# Mutating a nanobody against Tribolium odorant binding protein C14

The target is odorant binding protein C14 from Tribolium: MNIYTCLVLVVIAASAQHLTEEQKNNWRKWSNECKVLIGVSQEAINKIRNNEFDSVDDKIKKHGLCFAKKASLADSSGNIIINQIKIKLKRVIEDDEEVDRIVTKCTIRKNTPEETTFETFRCLRENSSKFVPV

The starting nanobody, numbered sequentially along the chain: QVQLQESGGGLVEAGGSLRLSCLGSGLISSNGPRGWFRQAPGKEREFVASINLSDGITNYADSVKGRFTISRDNAKNTVYLQMSSLKPEDTAVYYCAGPKDGINFVWGQGTQVTVSS

Every structure and binding effect here is predicted by computation, not measured.

## CDR3 and the target's Asn32

The first mutant combines p.Ile103Leu and p.Phe105Lys. In CDR3, Ile103 rests against target Asn25 and hydrogen-bonds through its backbone to Asn32, while Phe105 covers target Asn32, Glu33 and Val36. By the model, this mutant is far less likely to bind, and it cannot be placed reliably. Lysine may suit that surface poorly, but the leucine could also be responsible.

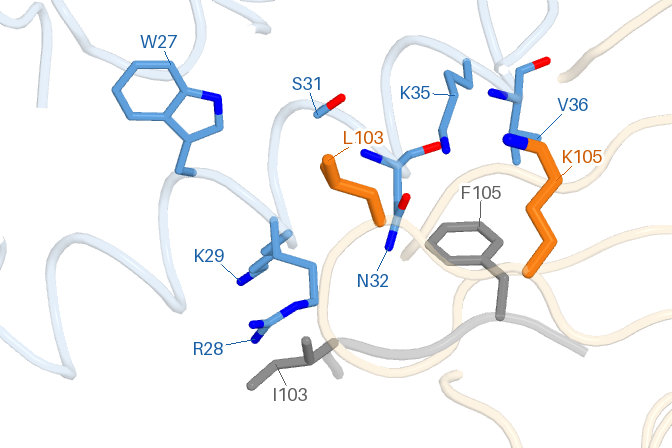
p.Ile103Leu and p.Phe105Lys, laid onto the baseline pose near target Arg28, Asn32 and Val36, with old side chains gray, new ones orange and target residues blue. In every panel, a dashed line is a polar contact in that particular model; the discussion ignores those that don't recur across predictions.

## CDR1 and CDR2 around the target's Leu37

Still on the starting baseline, p.Ser50Asn comes with p.Phe105Leu, which replaces that same ring. Ser50 in CDR2 lies against target Leu37 and hydrogen-bonds to its backbone. The modelled interaction gets weaker. The nanobody adopts a different pose, with Asn50 bonding to the backbone of target Lys35 and Leu105 meeting Glu33, Val36 and Leu37. Asparagine may be too long to reproduce the serine's bond.

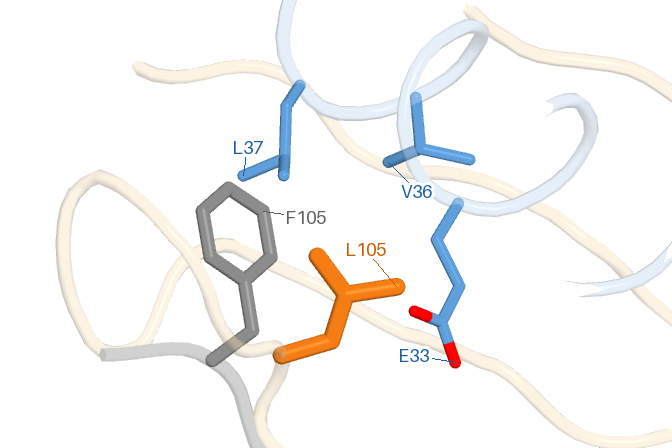
p.Phe105Leu beside target Glu33, Val36 and Leu37, with the old binder laid onto the new pose.

Next are p.Pro33Val and p.Ser50Ile. Pro33 in CDR1 nestles against target Glu33, Val36 and Leu37, the last shared with Ser50. Predicted binding falls sharply, with no dependable pose. Isoleucine cannot make serine's side-chain hydrogen bond, and two branched side chains may crowd the helix.

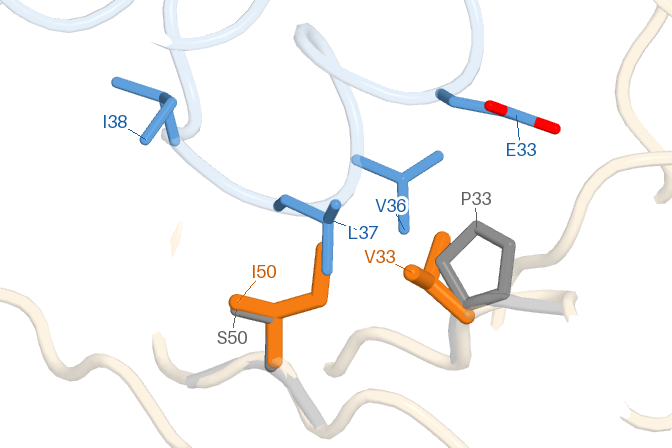
p.Pro33Val and p.Ser50Ile, laid onto the baseline pose beside target Glu33, Val36, Leu37 and Ile38.

With p.Asn52Asp and p.Gly102Val, the mutations move to the margins: Asn52 in CDR2 only grazes target Leu37, and Gly102 in CDR3 grazes target Lys29. The modelled interaction gets stronger, and both mutations enter the baseline. Asp52 settles against Leu37 and forms a salt bridge with target Lys70, while Val102 remains marginal. The charge pair is the likeliest explanation, though it is not tested alone.

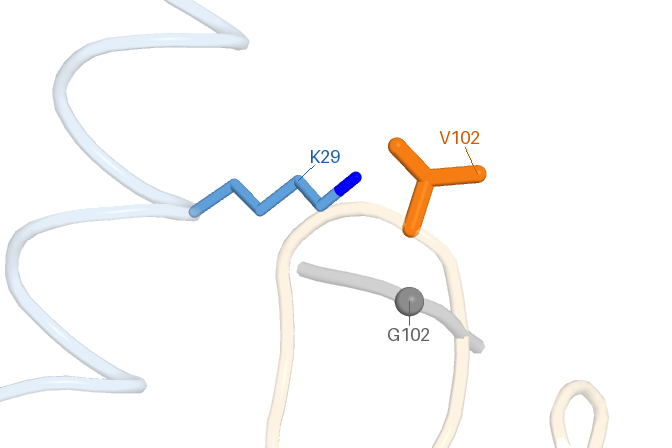
p.Gly102Val beside target Lys29.

The mutant carrying p.Pro33Ile and p.Ser50Tyr revisits the proline on target Glu33, Val36 and Leu37 and the serine bonded to Leu37. The model rates it much less likely to bind and finds no convincing placement. Both replacements are larger, which suggests limited room here.

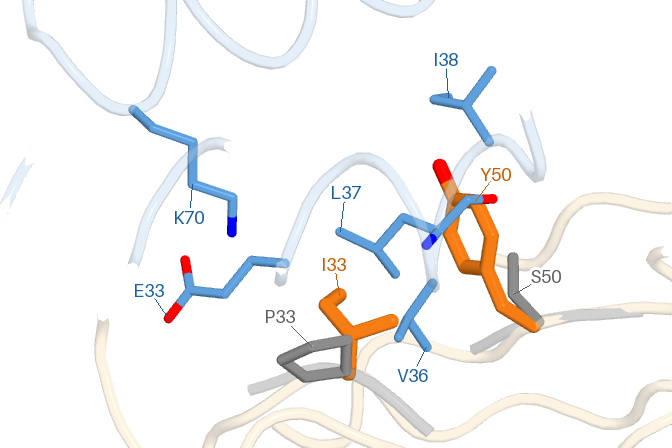
p.Pro33Ile and p.Ser50Tyr, laid onto the baseline pose near target Val36, Leu37 and Lys70.

## The sides of the site, near the target's Lys70 and Arg28

Now p.Asp52Arg replaces the partner of target Lys70, and p.Phe105Met replaces the ring over target Asn32, Glu33 and Val36. The modelled interaction becomes much weaker. Arg52 has no salt bridge and only brushes Leu37, whereas Met105 still reaches Asn32 and Val36. Putting a positive charge near a lysine is the more plausible culprit.

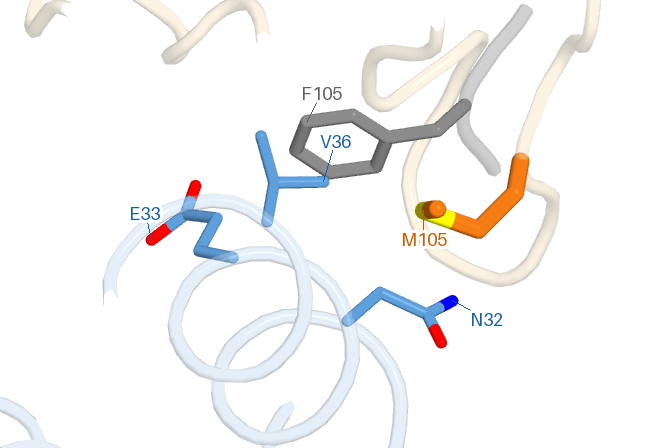
p.Phe105Met beside target Asn32, Glu33 and Val36.

Another mutant joins p.Ile103Asp to p.Phe105Leu. In the current baseline, Ile103 leans on target Arg28 and keeps its backbone bond to Asn32, and Phe105 sits as before. This one is more likely to bind, by the model, and becomes the baseline. Asp103 retains those contacts and adds a salt bridge to Arg28, which probably helps. Leu105 holds Asn32 and Val36, so the ring is dispensable, and the earlier setback with this leucine more likely comes from Asn50.

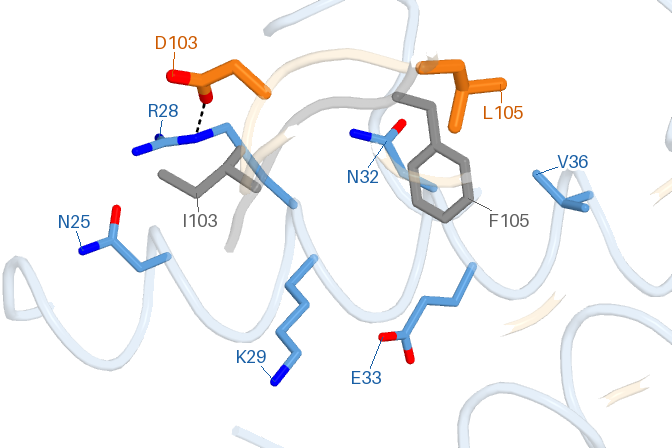
p.Ile103Asp and p.Phe105Leu along the target helix bearing Arg28, Asn32 and Val36.

## The base of CDR3 and the strands facing Val36 and Leu37

Consider p.Ala97Tyr with p.Val102Pro. Ala97 skims target Val36, while Val102 by now lies against target Asn25 and Lys29, with a backbone hydrogen bond to Asn32. Predicted binding drops steeply, and the pose becomes uncertain. Tyrosine may be too big for the base of CDR3, or proline, which is rigid and lacks a backbone NH, may distort the loop.

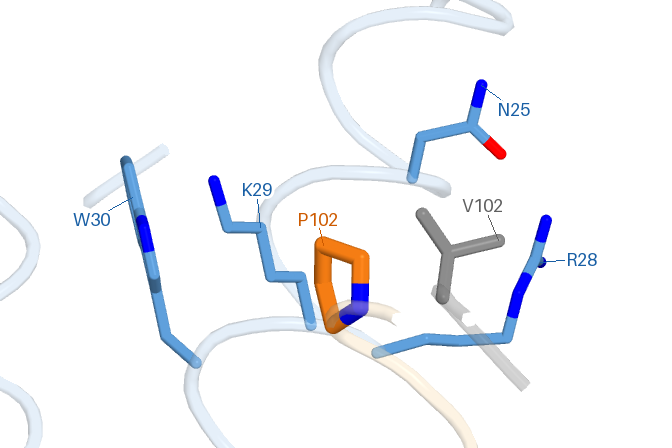
p.Val102Pro, laid onto the baseline pose near target Asn25, Arg28 and Lys29.

In the next pair, p.Gly35Val alters a CDR1 residue just within reach of target Val36, and p.Asn59Ile alters a CDR2 residue hydrogen-bonded to the backbone of target Leu37. The result is a mutant far less likely to bind, by the model, with no trustworthy pose. Isoleucine cannot supply that bond and valine adds bulk where there was no side chain, so either could be at fault.

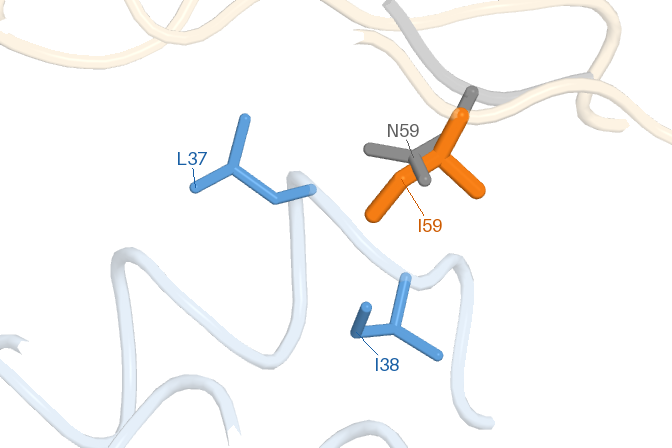
p.Asn59Ile beside target Leu37 and Ile38.

## The middle of CDR3

Here the mutations are p.Lys100Leu and p.Asn104Gly. Lys100 has no consistent target contact, and Asn104 only brushes target Asn32. The modelled interaction strengthens, so both are carried forward.

Neither new residue gains a contact, but their neighbours rearrange. Pro99 now meets target Asn32, the Asp101 backbone hydrogen-bonds to it, and Val102 reaches target Arg28. Asp103 loses both its salt bridge and its backbone bond. The benefit therefore seems indirect: glycine may let the loop bend differently, and removing a lysine may ease the approach to a helix carrying Arg28 and Lys29.

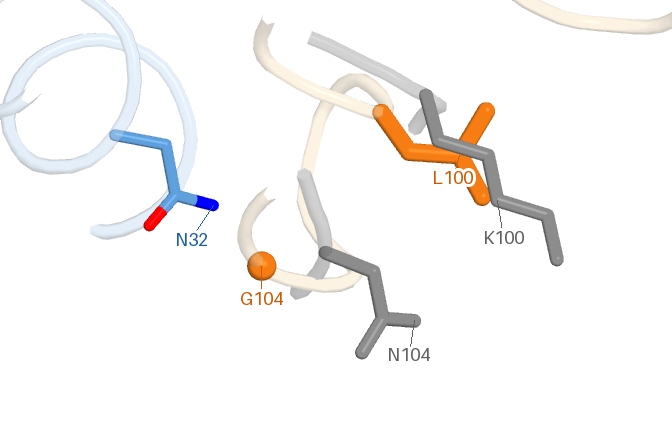
p.Asn104Gly and p.Lys100Leu near target Asn32.

## Around the target's Val36 and Leu37

On this baseline, p.Pro33Ala changes the proline against target Glu33, Val36 and Leu37, and p.Asp55Ser changes a CDR2 residue with no lasting contact. Predicted binding is about the same, so the baseline stays. Ala33 keeps Val36 and Leu37 but gives up Glu33, and Ser55 remains uninvolved. Small size may matter more at position 33 than the proline ring does.

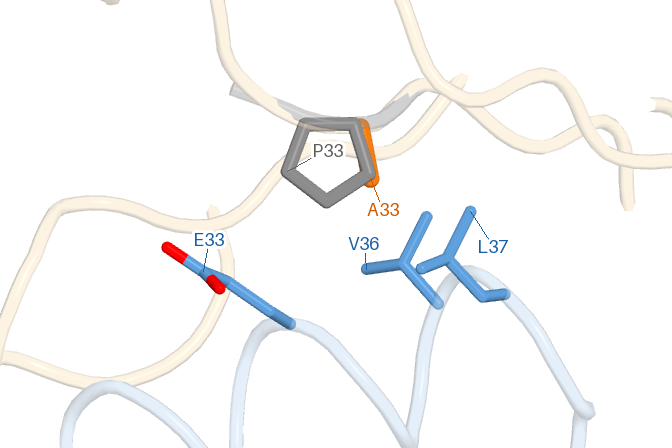
p.Pro33Ala beside target Glu33, Val36 and Leu37.

Both p.Ile51Val and p.Ala97Val involve light contacts, with target Leu37 and Val36 respectively. The modelled interaction holds level, and neither is kept. Val51 stays peripheral, while Val97 fits more closely against Val36. Position 97 apparently has room for modest growth, although the added contact brings no evident gain.

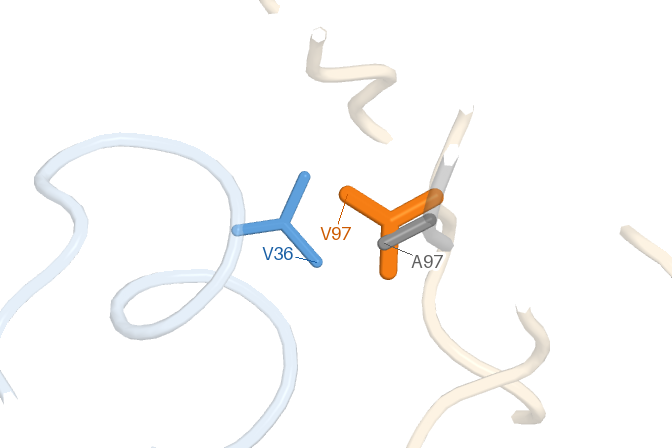
p.Ala97Val beside target Val36.

Then p.Ser50Gln and p.Asp101Pro replace the serine bonded to target Leu37 and the aspartate whose backbone bonds to target Asn32. Binding becomes far less likely, by the model, and no clear pose emerges. Glutamine is another enlargement at position 50, and proline could disturb the CDR3 backbone. Their effects cannot be separated.

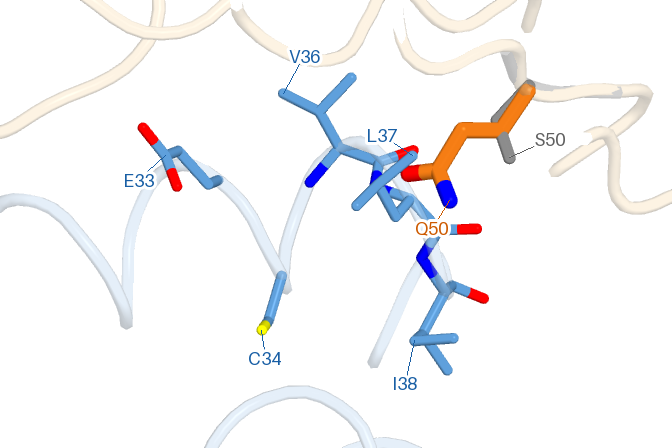
p.Ser50Gln, laid onto the baseline pose near target Val36, Leu37 and Ile38.

The pair p.Ser50Gly and p.Leu105Val trims that same serine along with the leucine on target Asn32 and Val36. There is little change in the modelled interaction, and the baseline stands. Gly50 loses the hydrogen bond and only skims Val36 and Leu37, while Val105 keeps just Val36. Binder Pro99 takes up contact with Val36 as Pro33 loses it, and binder Lys65 comes near the like-charged target Lys62. Since the serine's bond proves expendable here, crowding better explains the trouble with larger residues at position 50.

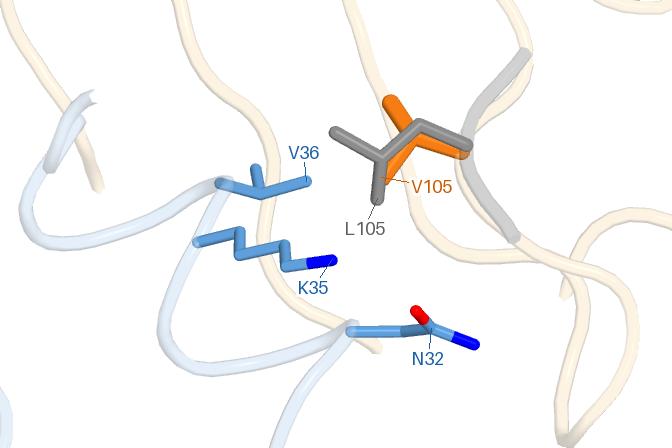
p.Leu105Val near target Asn32, Lys35 and Val36.

With p.Gly98Val and p.Leu105Glu, the residues replaced are a CDR3 glycine grazing target Val36 and, again, the leucine on Asn32 and Val36. The mutant is about as likely to bind as the baseline, by the model, and is not adopted. Val98 still only grazes Val36, which Glu105 lies against and binder Phe37 and Pro99 now also reach. The backbone bond to target Asn32 passes from Asp101 to Leu100, and Val102 leaves target Asn25 and Arg28. These shifts may offset one another, and position 105 evidently need not be hydrophobic.

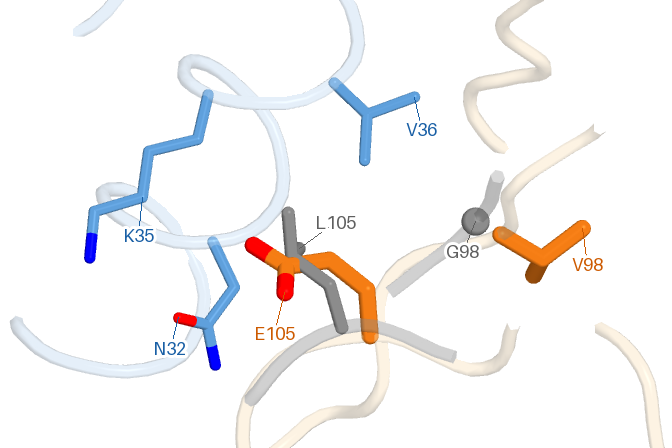
p.Leu105Glu and p.Gly98Val near target Asn32, Lys35 and Val36.

In the mutant with p.Pro33Tyr and p.Gly104His, rings are introduced at the proline against target Glu33, Val36 and Leu37 and the glycine brushing target Asn32. The modelled interaction gets far weaker, and the pose changes. Tyr33 lies over target Val36, Ile38 and Gly39, hydrogen-bonding to Lys59 and the Ile38 backbone, while His104 just reaches Leu37. The new bonds probably belong to a poorer fit forced by extra bulk, though histidine may also disturb CDR3.

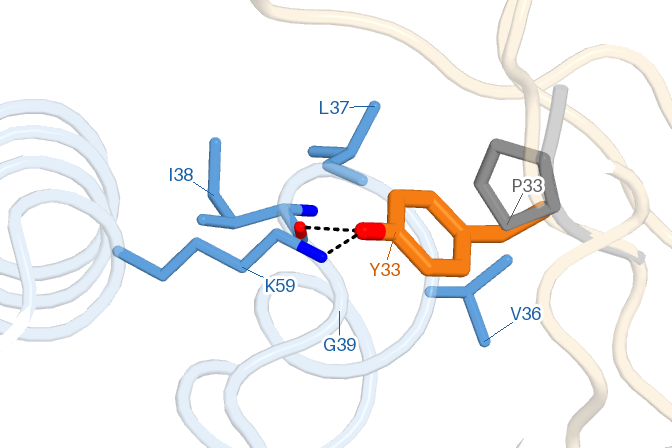
p.Pro33Tyr near target Val36, Ile38, Gly39 and Lys59, with the old binder laid onto the new pose.

## The whole interface

The best design carries p.Asn52Asp, p.Lys100Leu, p.Gly102Val, p.Ile103Asp, p.Asn104Gly and p.Phe105Leu. Its predicted interface is confident, and by the model it is far more likely to bind than the starting nanobody.

Its sequence is: QVQLQESGGGLVEAGGSLRLSCLGSGLISSNGPRGWFRQAPGKEREFVASIDLSDGITNYADSVKGRFTISRDNAKNTVYLQMSSLKPEDTAVYYCAGPLDVDGLVWGQGTQVTVSS

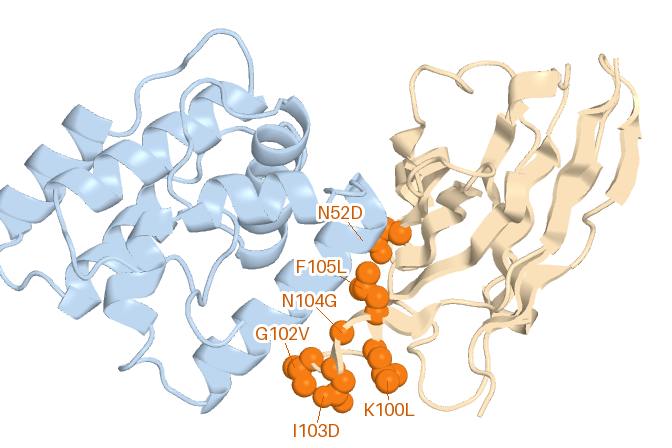
The final complex, with the target pale blue, the binder pale orange and side chains that differ from the start as orange spheres.

The predictions favor a close fit around target Val36 and Leu37, made with small binder residues: proline or alanine at 33, and serine or glycine at 50. Framework Phe47 covers target Leu37, Ile38 and Gly39, with binder Phe37 also against Gly39, though neither is mutated here. An acidic residue at binder position 52 complements target Lys70.

In CDR3, the predictions favor a loop that follows the target helix, with a backbone bond to Asn32, Pro99 against Asn32 and Glu33, and Val102 against Asn25 and Arg28. Leu100 and Gly104 seem to support that shape without anchoring it themselves. Leucine serves at 105, where valine and glutamate are also tolerated.

The clearest thing to avoid is bulk at binder positions 33 and 50. Positive charge at 52 or 105, proline at 101 or 102, tyrosine at 97, valine at 35 and isoleucine at 59 are also suspect, although each is seen only alongside a second mutation.